Mutations in a minibinder directed at Asp3

The starting design was a helical minibinder of 74 residues, set against the accessory Sec system protein Asp3 of Fructilactobacillus fructivorans. All structures and binding effects were predicted from computer models, and none was measured.

Target sequence: MEAMTVLTWGRYLKPMERYGAQVTYSPTAVTYSSPLLSPGTSVYTWHSRLNFQDARMQGELPILLGKHRYHLASDFTAEPADSVYFKVTIYDQSHDFMKDIIINGHDGDFEYPEHASEYEISLVVKSNQSITFRYLILGEADNFKNLSFKVSPDLKLTEFSYPKARELDVYIGRRDSGSWTVPVQSDHAQIFYRLSNNEINDPAKVDAVIDKLLKAIKQDKQLGKLPTRVRSYGYPLSKINKAKE

Starting design: MTKEELKTYIRGNARFYLNQLKEYYPNPEFIQRMKRKFQELERESENMTQEEVYKEVQKIIEEIFRRIFGGEED

Modelled complex:
Amino acid sequence: MEAMTVLTWGRYLKPMERYGAQVTYSPTAVTYSSPLLSPGTSVYTWHSRLNFQDARMQGELPILLGKHRYHLASDFTAEPADSVYFKVTIYDQSHDFMKDIIINGHDGDFEYPEHASEYEISLVVKSNQSITFRYLILGEADNFKNLSFKVSPDLKLTEFSYPKARELDVYIGRRDSGSWTVPVQSDHAQIFYRLSNNEINDPAKVDAVIDKLLKAIKQDKQLGKLPTRVRSYGYPLSKINKAKE
Amino acid sequence: MTKEELKTYIRGNARFYLNQLKEYYPNPEFIQRMKRKFQELERESENMTQEEVYKEVQKIIEEIFRRIFGGEED
């Protein structure tokens, strides 16, 4: 089973990324401003590997397969609009630099080189005033073909579907820390709802969320026709599956 | 891929998906079982093709997904 990875800015920035920066975390986005940064400075980096000096940093990226083609898609704004780009930095088995791959704009393909062993994805500035960042999606390029995905403003509701979907899976679970995995299933539509702490601790609120989601699904012209399963994910939600039986 | 690159692929996927598992299904016994599966695959990879390693990694990931997304069946 293949998967895609959805990434957000973590709430923990490295010291270098925080220096002189004004950072605001909201339910809808992360707003970052550090207008005195030199062009070519990384303002956030996702890593595939922990390094010794940053032992507190967890690898957020999956390991990629050589000669495979990947796609990066993102939702951010920048002021000025063209003042930010993505950089994929590739290292070999000895942690020696191999190459940089530049992705201008919000989305693009890249090939993971043969003999690559680890990589980073950086958001890099060139005379930037501010960035408002919501999410980044990474996966094999073929899996983005005909993919429809929607993310609610507060990042709590995520929908992934393909035109050939014959079933709908609805996953109700606790809040993700900074990344989550989406299974690639071409014959499924998938809805992920991330419960807030207020919701997860109140069974009546969880039931209300489920009822509201099912009502909205039934009214959707495409999804309302699909056989629908409601599932929980994460430990504290096993009782929800039993309540829905 | 070289044999060392295949081992790095296995270790990297193990780190990534075990971290996902620890957040969404923090069952120590299941996490240790999945960890042992990745470690065993790394050792076995000496005698495996790239395609075989890729498929075995996907099987382990699928088992993790069944626990995260499928509930508490074990």

The binder rested on two helices. In helix 1, Y9 lay against target I63 and L65, R15 against target L50, and F16 against target E60, L61 and P62. Binder E5 and T8 hydrogen-bonded to target H115 and Q93, respectively, while Q20, E23 and Y24 met the target stretch from D176 to T181. In helix 3, Y54 touched target L65 and E140, and F65 and F69 covered a largely nonpolar surface around target P183.

Step 1. The mutations were E23N+Y24D, in helix 1. E23 had hydrogen-bonded to target S177 near the like-charged D176, and Y24 had touched target Y233 and bonded to the backbones of S179 and G234. With both in place, the binder was predicted to outperform the starting design, and it became the baseline. N23 held no steady contact and D24 only grazed target Y233, but binder N13 and F16 gained packing on target I63 and T181, respectively. Relief of repulsion at position 23 or a reseating of the helix may have helped, though neither mutation was tested alone.

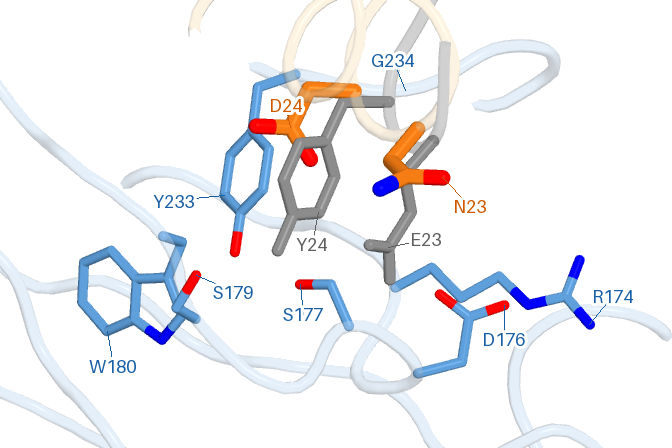
E23N+Y24D beside target D176, S177, S179 and Y233, with old side chains in gray, new ones in orange and target residues in blue. Throughout, dashed lines are the polar contacts of just the one model drawn; the text follows the consensus of the predictions, so the two can differ.

Step 2. R15H replaced a helix 1 arginine that had no lasting target contact in the baseline. The variant showed about the same predicted binding and was not kept. H15 brushed target Q58, and binder I68 gained a backbone hydrogen bond to target G234. Neither side chain at position 15 seemed to contribute much in this pose.

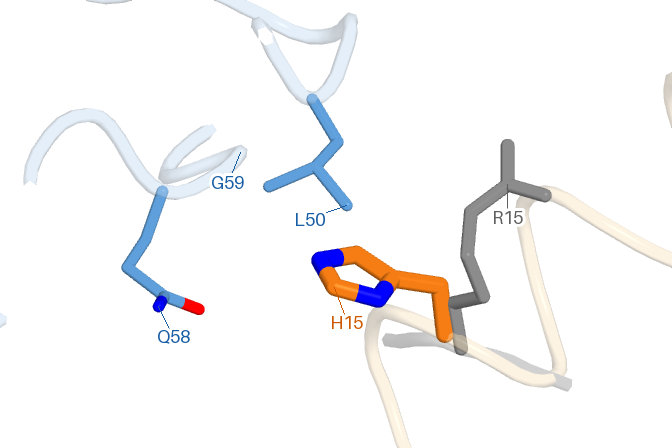
R15H with target L50, Q58 and G59.

Step 3. E5R+F16H changed two helix 1 residues. E5 had touched target Q93 and hydrogen-bonded to H115, and F16 had lain against target E60, L61, P62 and T181. Recognition of the target was predicted to deteriorate sharply, and the baseline stood. R5 bonded to the backbone of target H115, H16 bonded to target L61 and T181 but packed only on P62, and binder T8 lost its bond to target Q93. The new polar contacts may have been a poor exchange for phenyl packing, although the charge reversal could also have been responsible.

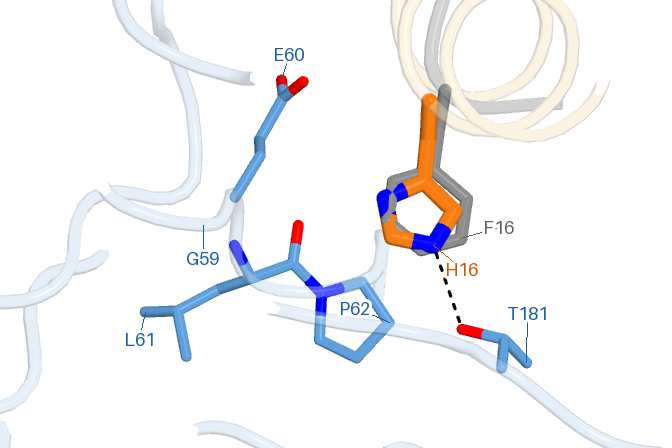
F16H with target E60, L61, P62 and T181.

Step 4. N19S+D24S shortened two helix 1 residues that had lightly touched target Q58 and Y233, respectively. When the pair was applied, binding was expected to weaken, so it was dropped. Both serines made only glancing contacts, while binder F16 and Q20 lost packing on target T181, and binder F69 on target V182. These indirect losses suggested a shift in how the binder sat.

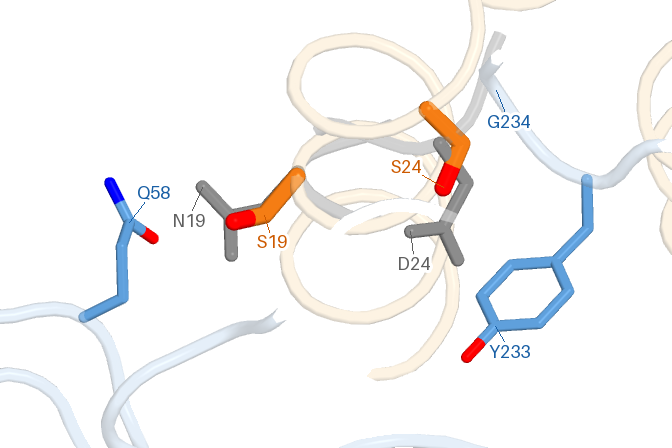
N19S+D24S with target Q58, Y233 and G234.

Step 5. T8Y placed an aromatic ring in helix 1, where threonine had hydrogen-bonded to target Q93. With T8Y in place, the binder roughly matched the baseline in the predictions, and T8 was retained. Y8 only skimmed target Q93 and S117, which suggested that the threonine bond was dispensable.

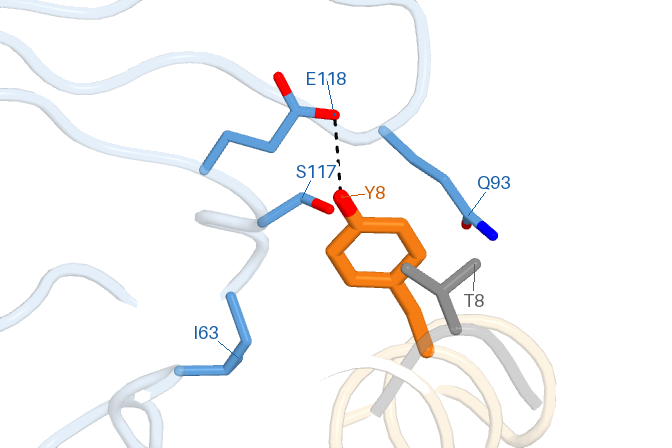
T8Y with target I63, Q93 and S117.

Step 6. N13M exchanged a helix 1 amide, which lay against target I63, for a thioether. The variant showed improved predicted binding and became the baseline. M13 still touched target I63, binder Y9 gained target L64, and binder M1 reached target L65 and E114, although binder F65 lost target T181. A flexible nonpolar side chain probably suited the isoleucine surface better than an amide did.

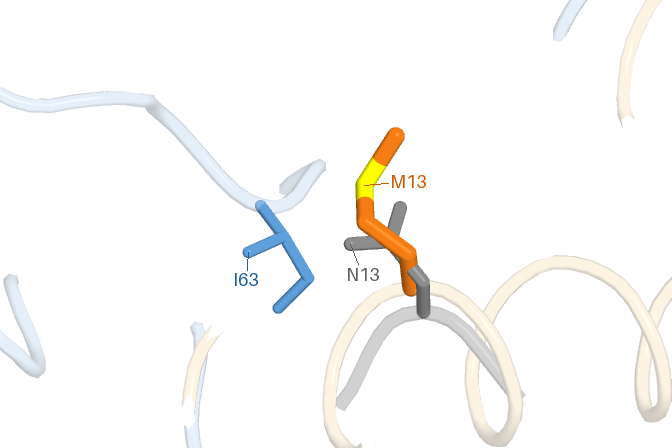
N13M against target I63.

Step 7. G12P+D24S altered helix 1 where G12 had grazed target I63, and D24 target R174 and G234. Recognition was predicted to deteriorate severely, and the pair was discarded. No reliable pose emerged, so contacts could not explain the result. Proline lacks the backbone NH that a helix uses and may have distorted this one, but D24S could have contributed.

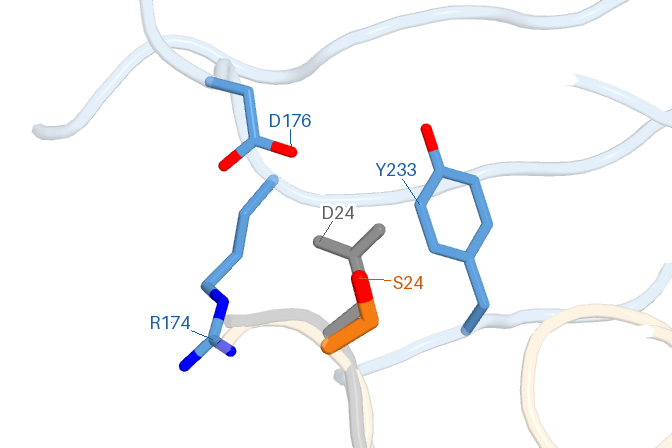
D24S near target R174, D176 and Y233, with the variant laid onto the earlier design's pose.

Step 8. E5D+Y54M involved both contact helices. E5 had hydrogen-bonded to target H115, while Y54 had rested on target L65 and H68 and bonded to E140. When these mutations were applied, binding was expected to weaken greatly, and the baseline was unchanged. The variant could not be placed with confidence. Aspartate may have been too short to reach target H115, or methionine a poor substitute for a flat ring.

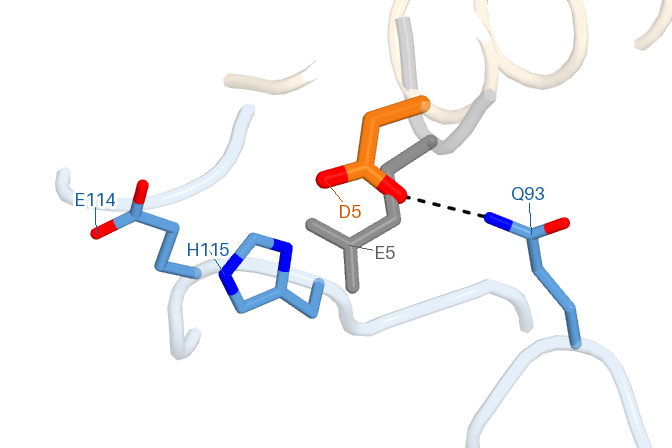
E5D with target Q93, E114 and H115.

Step 9. F65Y+I68L changed helix 3, where F65 had contacted target M1, A3, V182 and P183, and I68 target Y233. With both in place, the binder was predicted to fall far below the baseline, and neither was kept. Y65 retained only target M1, and L68 traded its packing for a backbone bond to target G234. Binder M1, Y9 and Y17 also lost contacts. The added hydroxyl may have fitted badly on this nonpolar patch, though its effect was not isolated.

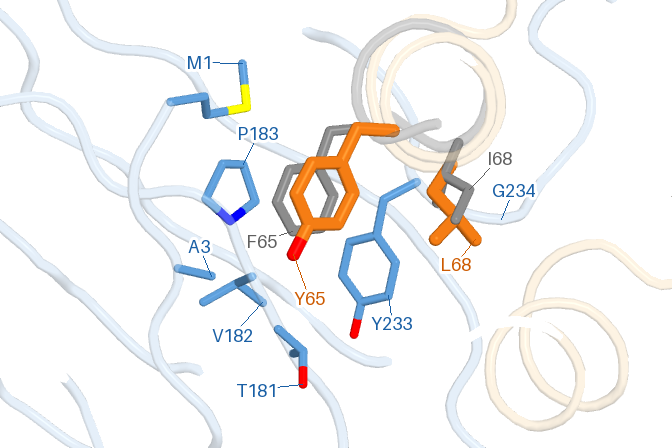
F65Y+I68L with target M1, A3, V182, P183 and Y233.

Step 10. E5T+P26A replaced the glutamate bonded to target H115 and a loop proline with no steady target contact. The variant showed greatly reduced predicted binding and was set aside. T5 bonded to target Q93 instead, binder M1 lost target L65 and E114, and binder Y9 lost target L64. The start of helix 1 appeared to have loosened, although removing the proline could also have made the loop more flexible.

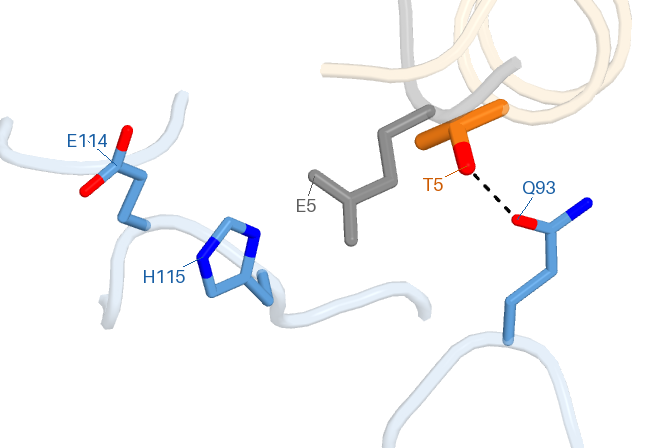
E5T with target Q93, E114 and H115.

Step 11. I68L+F69Y altered neighbors in helix 3. I68 had touched target Y233, and F69 had nestled among target Y171, V182, P183, F192 and Y233. Recognition was predicted to deteriorate markedly, so the baseline stood. Y69 kept all those partners and added a bond to the backbone of target T181, whereas L68 made only faint contacts and binder Q50 lost target L65. The contacts did not readily explain so large a drop. Poorer packing by leucine and the cost of burying a hydroxyl were both possible causes.

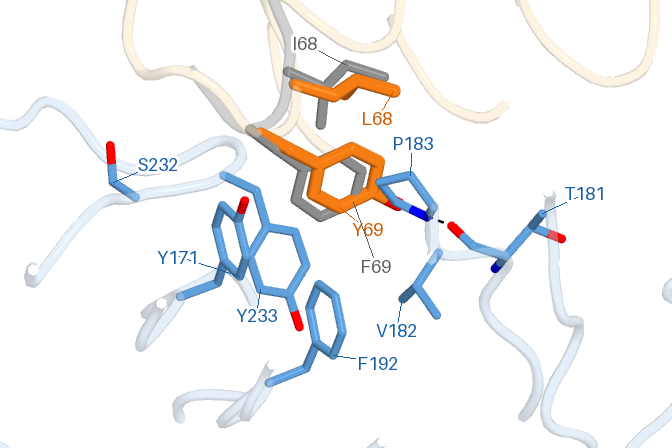
I68L+F69Y with target Y171, T181, P183, F192 and Y233.

Step 12. M13W+F16M enlarged the helix 1 residue on target I63 and removed the ring lying on target L61, P62 and T181. When the pair was applied, binding was expected to weaken drastically, and it was not carried forward. The model gave no dependable pose. Crowding by tryptophan or loss of the flat phenyl surface might have been the cause.

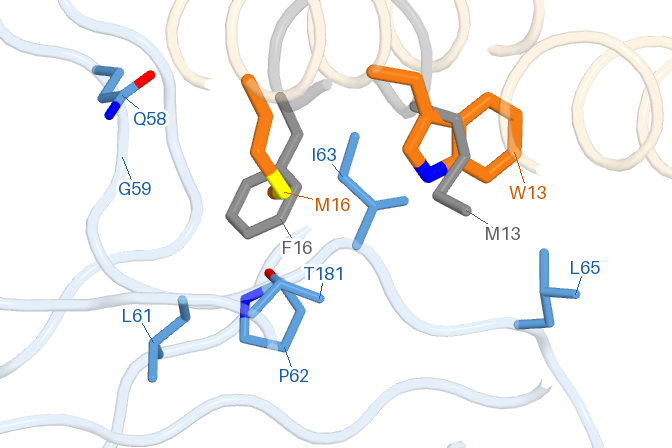
M13W+F16M with target L61, P62, I63 and T181.

Step 13. Q50R+F69N changed two sites in helix 3. Q50 had touched target L65 and bonded to the backbone of G66, and F69 had occupied the aromatic patch around target F192. With both in place, the binder was predicted to underperform the baseline by a wide margin, and they were dropped. Its position on the target was uncertain. A small polar amide probably suited the aromatic patch poorly, but an effect of arginine could not be excluded.

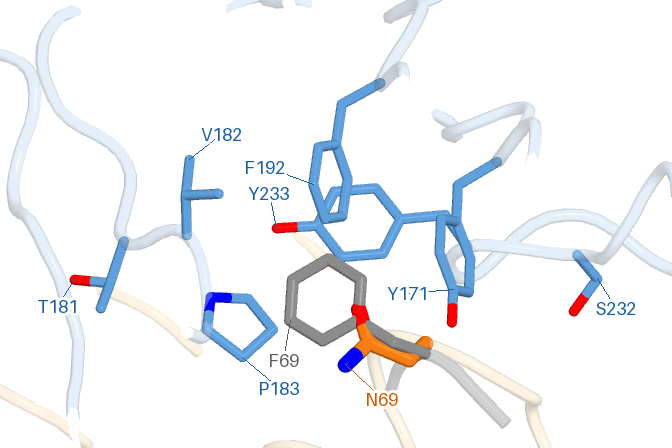
F69N with target Y171, P183, F192 and Y233.

Step 14. N23W+F69I replaced a helix 1 asparagine, whose backbone had bonded to target R174, and the same helix 3 phenylalanine. The variant showed essentially unchanged predicted binding, and the baseline was retained. I69 kept only target Y171 and Y233, while W23 lay against target F52, R56 and R175. Binder R15 gained a salt bridge to target E60, and binder N19 reached target F52. Gains along helix 1 may have offset reduced packing at position 69.

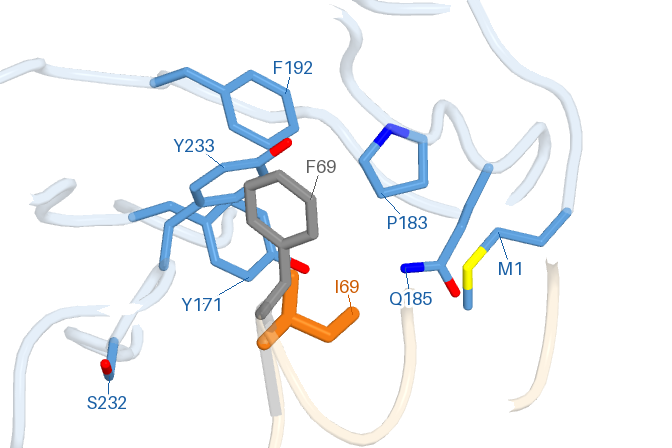
F69I with target Y171, P183, F192 and Y233.

Step 15. Q20M+Y54H changed the helix 1 glutamine bonded to the backbone of target T181 and the helix 3 tyrosine touching target L65, H68 and E140. Recognition was predicted to improve, and this variant became the baseline. M20 packed against target T181, and H54 stayed on target L65 and H68 without the E140 bond. Binder R15 gained a salt bridge to target E60 and a bond to the backbone of target L50. Nonpolar packing at position 20 or a smaller ring at 54 may have let the binder settle more favorably, but the two effects were not separated.

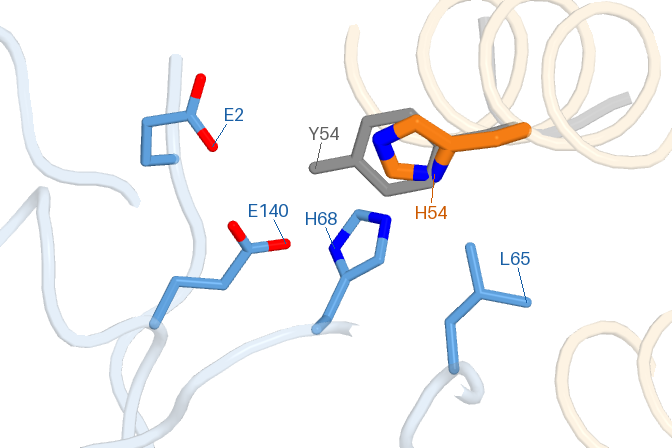
Y54H with target L65, H68 and E140.

The best design overall came from step 15 and carried N13M+Q20M+E23N+Y24D+Y54H. It was predicted to bind far better than the starting design, and its interface was modelled with confidence.

Final design: MTKEELKTYIRGMARFYLNMLKNDYPNPEFIQRMKRKFQELERESENMTQEEVHKEVQKIIEEIFRRIFGGEED

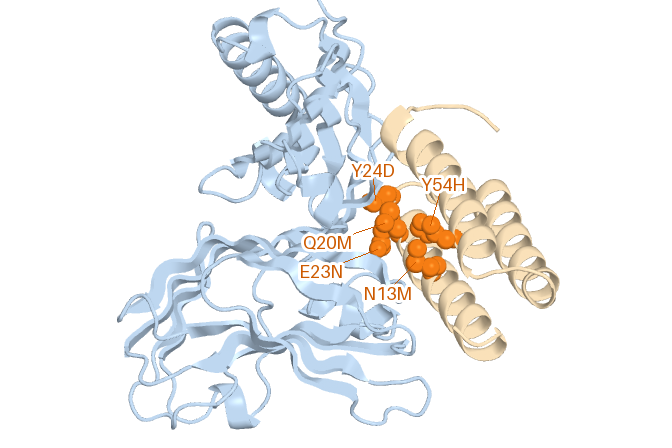
The final complex, with the target in pale blue, the binder in pale orange and side chains that differ from the start as orange spheres.

The predictions favored a binder that covered two largely nonpolar target surfaces. On the target loop from E60 to L65, they favored aromatic Y9 and F16, methionine over asparagine at 13, and a ring at 54, where histidine sufficed. On the surface around target P183, F192 and Y233, they favored hydrophobic F65, I68 and F69, with M20 on nearby target T181. Isoleucine at 69 was tolerated alongside N23W. Polar support came from binder E5 at target H115 and binder R15 at target E60, though R15 had been replaceable before that salt bridge formed. The original side-chain hydrogen bonds at binder positions 8, 20, 23, 24 and 54 could be given up.

The predictions disfavored variants that replaced binder E5 or F16, or that placed proline at 12, tryptophan at 13, serine at 24, leucine at 68, or polar groups at 65 or 69. Each of these came with a second mutation, so they are cautions about combinations and only suggestive for single residues.